The target is a Skp1-related protein from Meloidogyne, the root-knot nematodes, and the sequence used here may cover just one domain. The binding site lies toward its C-terminal end, on a largely helical surface where hydrophobic side chains sit among polar and charged ones.

Target sequence: MVINKVLLVSNDNEQFEVDRGIIRLSSVLNDIFKDVGMDEPGGSDNTETVPLADVDGVILRKVIEWCERHKDDPPNKNYSEFSSWDDEFLKMDRSTLFEIILAANYLGIDGLMTVVCNKVGDILRGKSVEGIKDLFNMRI

The starting design is a helical minibinder of 65 residues: MKREVTEEQRNYVAAYVELEGIDEPVEDVLEELTDEEIEEYVELMKAWKGYKLFYLVFKQVVLKQ

The predicted pose of the binder on its target:
């Protein structure tokens, strides 16, 4: 039997079991999956636990929701072309968008990075330099 | 230390500890810091986080990476 799952643990100890389809979207998780040989049949306990010290459960749930929707996408899909589902998914406050960017960067989820960063880019349109600095808390 | 450190403050100090390569548990570092020092590290790490977010957005939106 090939083990196709990883257990993600948020910084507030919420646990999320993710399958190979989601693992494949994350360069970080995909590398862990390959490095520990989780595709070998007949191994011992084959669930790898991956603690994510910087991602709370609310954010991790949203990341996984996006990945579940997109795990069957073709590998060359252009994520700069938002689907109507992505448009609805991205209707969230700016602090949540930022936390998802950081989580997507940490996990190496390029598609999610593309859609969330482009959404923030849309929010930036027309803002002054000072408005951009305020948005990103860069006044220090 | 068992003073009123919020989860947010702990998380920012933990990020600082990792960034600097401090070889102590974050809880021990927190016990050694005054309230003012904790707030100074939180402010520094918030600014660093903002710079990182701006860079990630800029890279994607402007540089198409």
């Amino acid at each position: 039997m090939v083990i196709n799952k990883v257990l993600l643990v948020s910084n507030d100890n919420e646990q999320f079991e993710v399958d190979r389809g989601i693992i494949r979207l994350s360069s970080v998780l995909n590398d862990i999956f390959k490095d520990v040989g989780m595709d070998e049949p007949g191994g011992s306990d084959n669930t790898e636990t991956v603690p994510l010290a910087d991602v709370d459960g609310v954010i991790l749930r949203k990341v996984i929701e996006w990945c579940e929707r997109h795990k069957d996408d073709p590998p060359n899909k252009n994520y700069s072309e938002f689907s109507s589902w992505d448009d609805e998914f991205l209707k969230m406050d700016r602090s949540t968008l930022f936390e998802i960017i950081l989580a997507a960067n940490y996990l190496g989820i390029d598609g999610l990075m593309t859609v969330v960063c482009n959404k923030v880019g849309d929010i930036l349109r027309g803002k002054s330099v000072e408005g951009i600095k305020d948005l990103f808390n860069m006044r220090i | 230390m068992k003073r009123e450190v919020t989860e947010e403050q702990r998380n920012y100090v933990a990020a600082y500890v990792e960034l600097e390569g401090i070889d102590e548990p974050v809880e021990d570092v927190l016990e050694e810091l005054t309230d003012e020092e904790i707030e100074e590290y939180v402010e520094l790490m918030k600014a660093w986080k903002g710079y990182k977010l701006f860079y990630l957005v800029f890279k994607q939106v402007v540089l198409k990476q």

All structures and changes in binding described here come from computation, and none has been confirmed by measurement.

In the starting model, the binder's fourth helix makes most of the contacts. Its Lys52, Leu53, Phe54, Leu56, Val57 and Gln60 lie against target residues that include Ile101, Leu102, Cys117, Val120 and Phe136. Throughout, residues numbered up to 65 are the binder's, and higher numbers are the target's. Each trial mutates the template, meaning the best design so far, and is compared with it.

Would E43Y, in the third helix, hurt how this binder sticks to the target?

Prediction: Yes, it should hurt. Glu43 has no lasting contact with the target, yet with tyrosine there the binder cannot be placed reliably. Trading a charge for an aromatic ring might disturb the binder itself, but the contacts offer no explanation. The starting design remains the template.

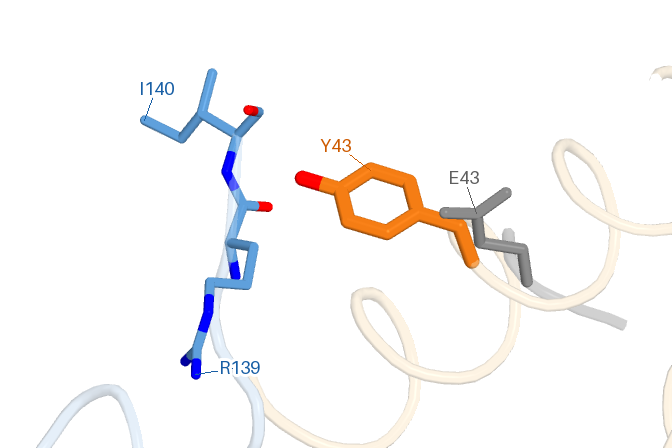
E43Y near the target's Arg139 and Ile140, with the old side chain in gray, the new one in orange and target residues in blue. These views use one predicted model apiece and draw its polar contacts as dashes; the description keeps to bonds found in a majority of the models.

Is F54N, in the fourth helix, tolerated without loss of affinity?

Prediction: No, a large loss is expected. Phe54 rests against the target's Ile132, Phe136 and Met138, and the asparagine variant has no convincing bound arrangement. A small polar amide is probably a poor substitute for a ring among these greasy side chains. Phe54 stays.

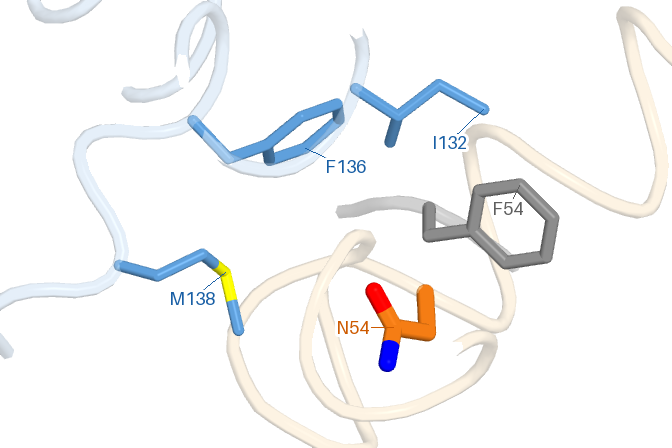
F54N with the target's Ile132, Phe136 and Met138.

What is the call on Q60N, farther along that helix: keep, cut or indifferent?

Prediction: Indifferent; modelled binding is about flat. Gln60 touches the target's Thr114 and Cys117. Asparagine, one carbon shorter, touches Met113 and Cys117, and the binder's Val61 also comes to meet Cys117. The exchanged contacts seem to balance out, and the template keeps glutamine.

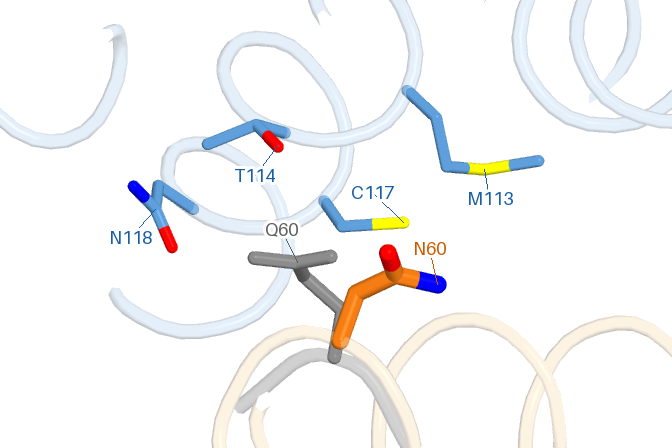
Q60N beside the target's Met113, Thr114, Cys117 and Asn118.

Would A47E, in the third helix, weaken the binder's hold?

Prediction: No, it should help, actually. Ala47 lies against the target's Ile140, whereas glutamate finds no regular partner in this model, so no new contact at this position accounts for the gain. A charged side chain may simply suit these surroundings better. A47E enters the template.

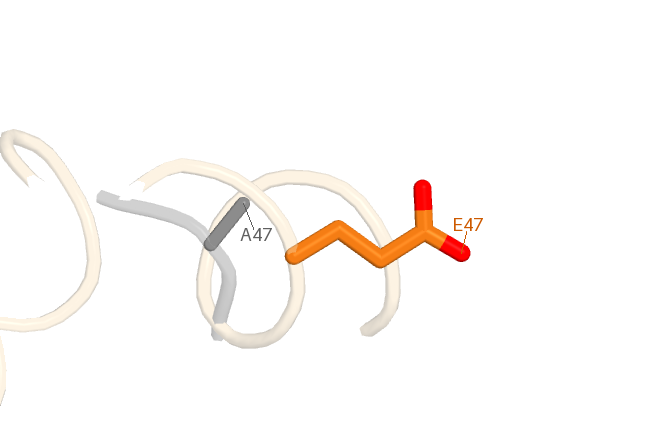
A47E, with the old binder laid onto the new pose and no target residue close enough to draw.

Can the same helix take V42A without losing affinity?

Prediction: Yes, and computed affinity even improves. Neither valine nor alanine has a sustained contact with the target, so any benefit is likely indirect. Alanine generally fits a helix better than the beta-branched valine, and may steady this part of the binder. The template now carries V42A + A47E.

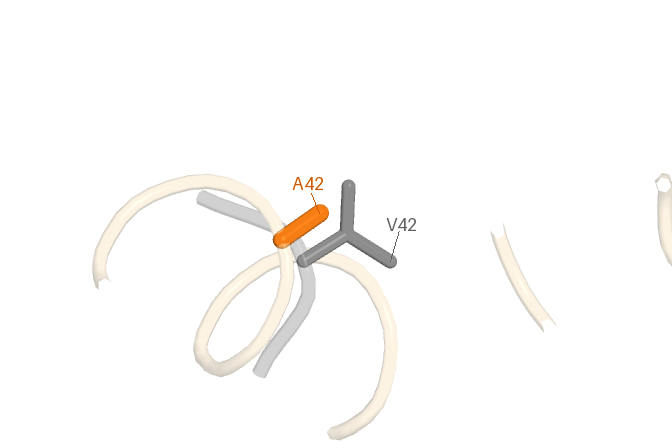
V42A, with no target residue close enough to draw.

Keep, cut or indifferent: what about E47A, which restores the original residue?

Prediction: Cut; binding is expected to worsen sharply. Glu47 has no persistent target contact in the template, but without it the model no longer settles on a complex. This agrees with the earlier preference for glutamate, though the contacts do not explain the size of the drop. The variant is just the starting design plus V42A, so the benefit of Ala42 appears to depend on Glu47, which stays.

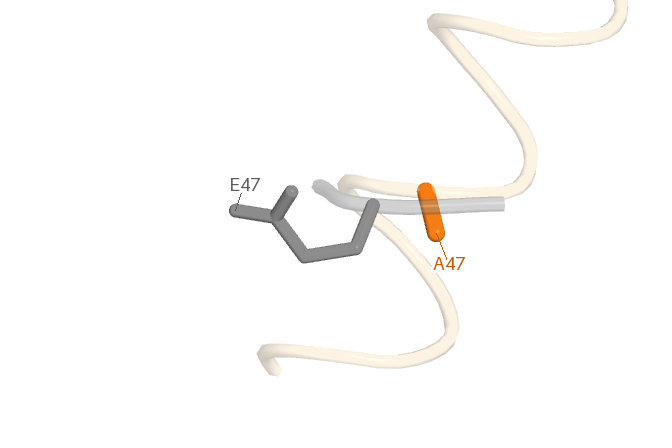
E47A, with the variant laid onto the earlier design's pose and no target residue close enough to draw.

Would Y51V + K52Y + L56T, in the fourth helix and the loop before it, hurt binding?

Prediction: Yes, it should hurt badly. In the template, Tyr51 meets the target's Met138, Lys52 lies along Leu102, and Leu56 covers Ile101 and Asn105. The triple mutant has no dependable placement. Valine and threonine shorten two contacting side chains, while tyrosine puts a rigid ring in place of a flexible chain. Any of these could spoil the fit, and none is adopted.

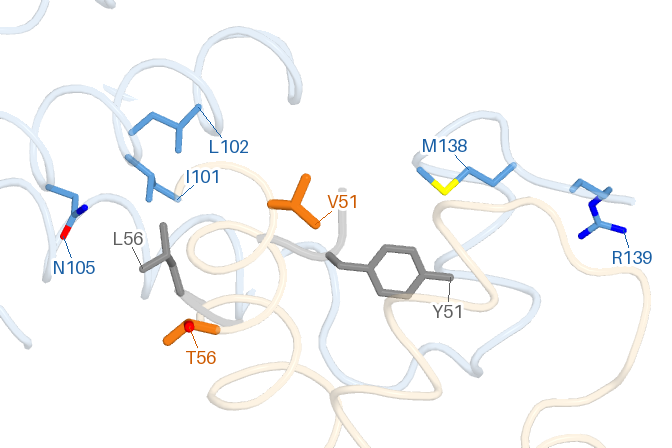
L56T and Y51V with the target's Ile101, Leu102, Asn105, Met138 and Arg139.

Is K49R, at the end of the third helix, tolerated?

Prediction: Yes, with computed affinity essentially unchanged. Lysine and arginine both form a salt bridge with the target's Glu99 and lean on Leu102. Each offers a positive charge on a long stalk, which plausibly makes them interchangeable here. The template retains Lys49.

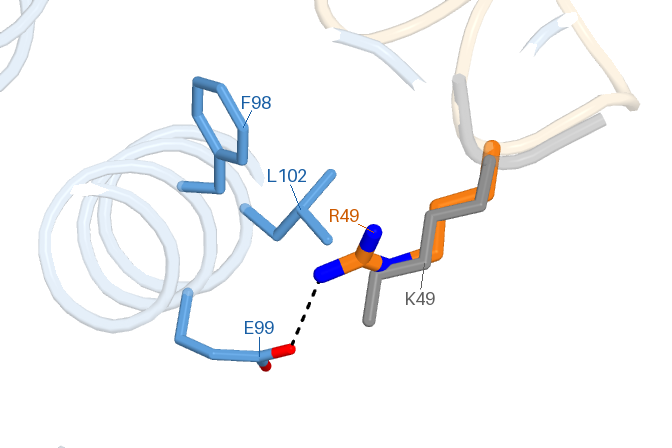
K49R next to the target's Phe98, Glu99 and Leu102.

How should we call E20S, in the first helix: keep, cut or indifferent?

Prediction: Cut; modelled binding is far worse. Glu20 forms a salt bridge with the target's Lys133, and with serine the binder's position becomes uncertain. Serine gives up both charge and reach, and this trial cannot tell which matters more. Glu20 is left in place.

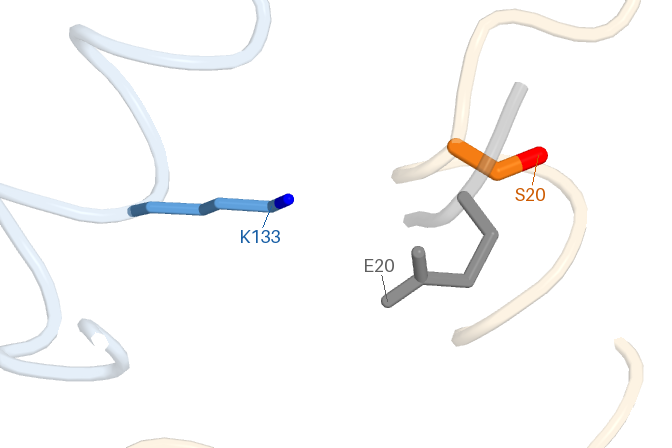
E20S and the target's Lys133.

Would E20Q + W48M + Y51H, spanning the first helix, the third helix and the loop after it, hurt binding?

Prediction: No, the combination should help. The binder shifts on the target. Gln20 gives up the salt bridge to Lys133 and hydrogen bonds to the backbone of Gly126 and Lys127. Met48 grazes Met138, where Trp48 had no steady partner. His51 keeps the contact that tyrosine made with Met138, and also sits against Phe136 and hydrogen bonds to its backbone.

Unchanged residues find new partners too. The binder's Leu19 leaves Lys133 and Met138 for Leu124, and its backbone hydrogen bonds to Arg125. Glu40 reaches Val129, while Lys49 loses its salt bridge to Glu99. Position 20 evidently can do without a charge in this setting, so serine may have been too short. No single mutation can be given the credit, and all three join the template.

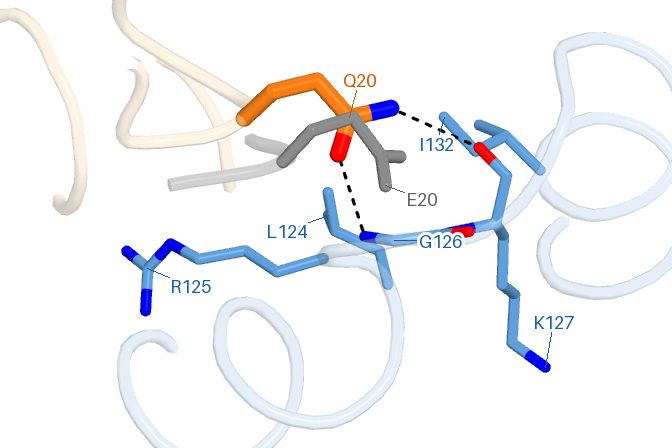
E20Q with the target's Leu124, Arg125, Gly126, Lys127 and Ile132, the old binder laid onto the new pose.

Does affinity survive G21A, in the loop after the first helix?

Prediction: Yes, it is expected to stay about the same. Gly21 only brushes the target's Arg125, and alanine makes fuller contact with it. There seems to be room for a methyl group, but little to gain from one against this charged residue. The template keeps glycine.

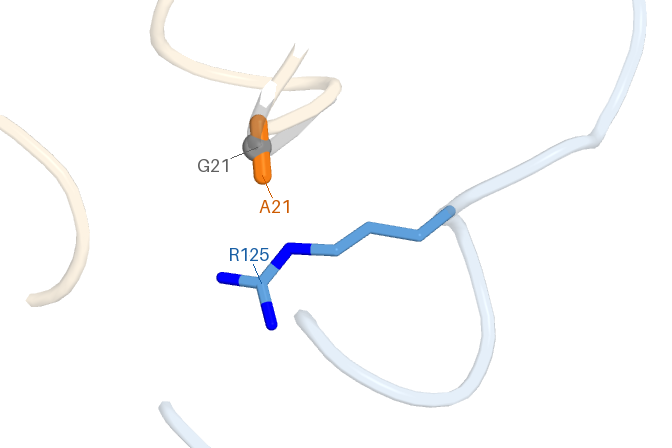
G21A beside the target's Arg125.

What is the call on V57Y, in the fourth helix: keep, cut or indifferent?

Prediction: Cut; computed binding falls steeply. Val57 nestles against the target's Val120 and Phe136, and the tyrosine variant yields no trustworthy complex. A large ring with a polar hydroxyl probably cannot fit a hydrophobic space that valine already fills. Val57 stays.

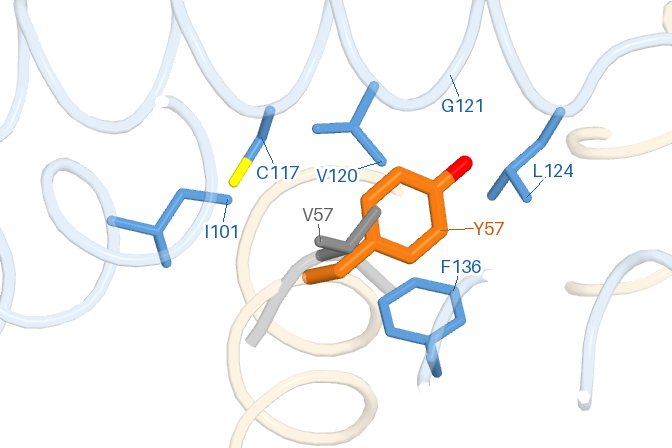
V57Y among the target's Ile101, Cys117, Val120, Gly121, Leu124 and Phe136.

Would G21D + L44N + H51L, in the third helix and two loops, loosen the binder's grip?

Prediction: Yes, the expected loss is large. Leu44 lies against the target's Val129, Ile132, Lys133 and Met138, and asparagine holds on to none of them. Leu51 still touches Met138 but lacks histidine's contact and hydrogen bond with Phe136. Asp21 meets Val129, whereas glycine was near Arg125.

The binder also moves. Leu19 returns to Met138 and loses Leu124 and Arg125, Gln20 loses its bond to Gly126, and Lys49 regains Glu99 and Leu102. Putting a polar group into the hydrophobic seat of Leu44 is a plausible cause of the loss, but the mutations are not separated here. The template is unchanged.

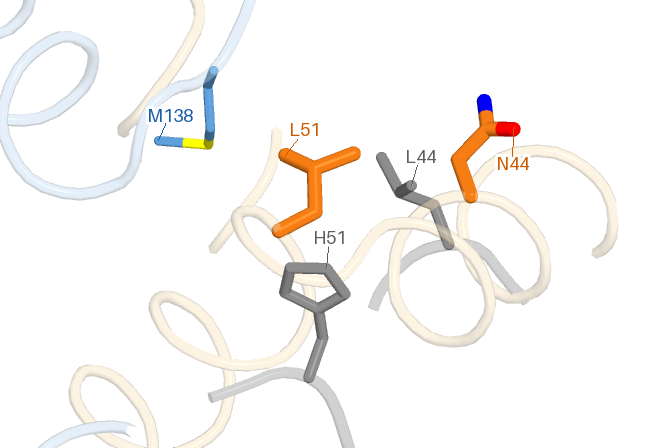
L44N and H51L with the target's Met138, the old binder laid onto the new pose.

Is L19M, in the first helix, tolerated without loss of affinity?

Prediction: Yes, modelled affinity holds about level. Like leucine, methionine rests on the target's Leu124, and the hydrogen bond to Arg125 persists because it comes from the binder's backbone. Either hydrophobic side chain appears to serve, and Leu19 is retained.

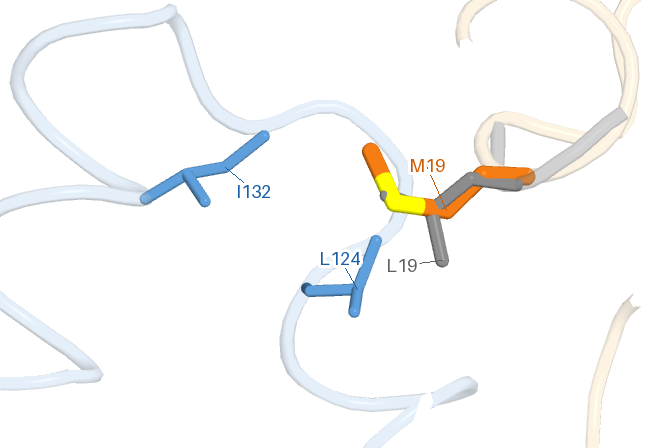
L19M near the target's Leu124 and Ile132.

Keep, cut or indifferent: where does E40M, in the third helix, fall?

Prediction: Cut; binding is expected to be much weaker. Glu40 touches the target's Val129 and sits near the like-charged Glu130. Methionine keeps the Val129 contact and removes that possible repulsion, but other contacts rearrange. Glu47 gains Met138 and Met48 gains Ile132 and Phe136, while Leu44 loses Ile132 and Phe54 loses Met138. Those losses may outweigh the gains, although the contacts do not clearly account for so large a drop. Glu40 stays.

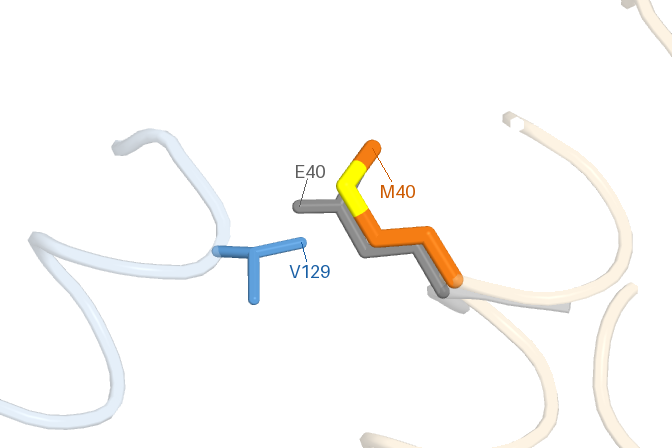
E40M against the target's Val129.

Would L19S + L44V + Q60N, in the first, third and fourth helices, hurt binding?

Prediction: Yes, it should hurt a great deal. All three side chains shrink, and no credible bound structure emerges. Serine removes the hydrophobic group resting on the target's Leu124, and valine has less reach toward the patch around Ile132. Q60N alone was neutral earlier, but in this template Gln60 hydrogen bonds to Thr114 as well as touching Met113 and Cys117, so it cannot be assumed harmless. None of the three is carried forward.

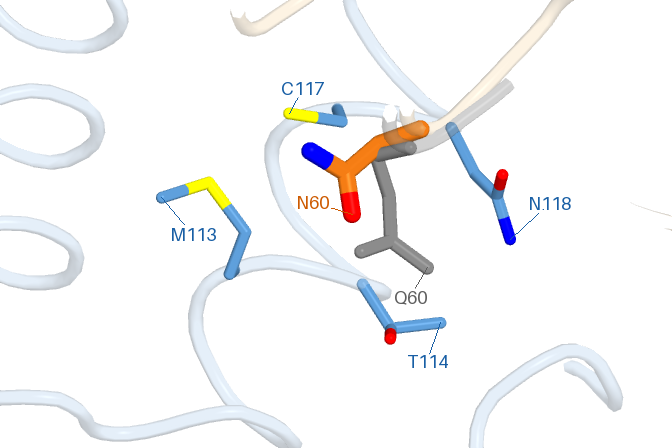
Q60N with the target's Met113, Thr114, Cys117 and Asn118.

Can the third helix take L44M without losing affinity?

Prediction: No, computed affinity drops substantially. Methionine keeps leucine's contacts with the target's Val129 and Ile132 but loses Lys133 and Met138, while the binder's Met48 picks up Ile132 and Met138. Since methionine is also hydrophobic, this single mutation suggests that leucine's branched shape matters. The template keeps Leu44.

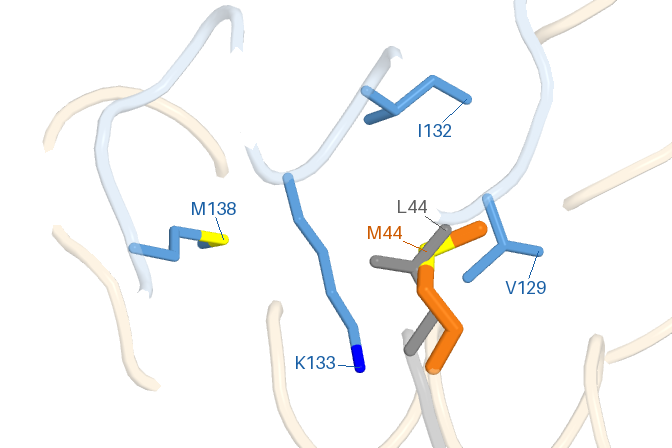
L44M with the target's Val129, Ile132, Lys133 and Met138.

The best design overall carries E20Q + V42A + A47E + W48M + Y51H. It is predicted to bind far better than the starting design, and its interface is modelled with confidence.

Final sequence: MKREVTEEQRNYVAAYVELQGIDEPVEDVLEELTDEEIEEYAELMKEMKGHKLFYLVFKQVVLKQ

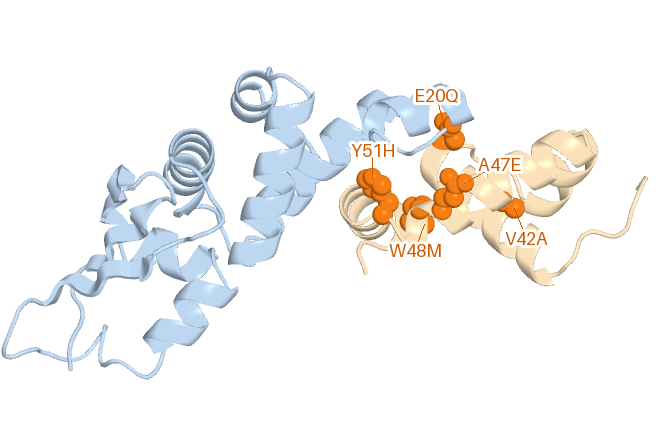
The final complex, with the target in pale blue, the binder in pale orange and the side chains that differ from the start as orange spheres.

For this target, the predictions favor a well-fitted hydrophobic center. The binder needs a ring such as Phe54 against the target's Ile132, Phe136 and Met138, a compact Val57 against Val120 and Phe136, and a branched Leu44 on the patch around Val129 and Ile132. Leu53 and Leu56 cover the region around Ile101, with Lys52 on Leu102 and Tyr41 on Val129, though none of these is tested alone. Position 19 accepts leucine or methionine against Leu124.

Around that center, the models favor polar side chains that reach a partner: Gln20 to the backbone of the target's Gly126 and Lys127, His51 to the backbone of Phe136, and Gln60 to Thr114. The benefit of the first two is seen only together and with Met48. Glutamate is preferred at position 47, where it forms a salt bridge with Lys133 in the final model, and alanine at position 42 alongside it.

The predictions argue against a small polar residue at 54, a bulky ring at 57, serine at 20 and methionine at 44. They also discourage swapping Glu40 or Glu43 for the bulky uncharged residues tried, even though neither glutamate has an obviously favorable charge partner on the target.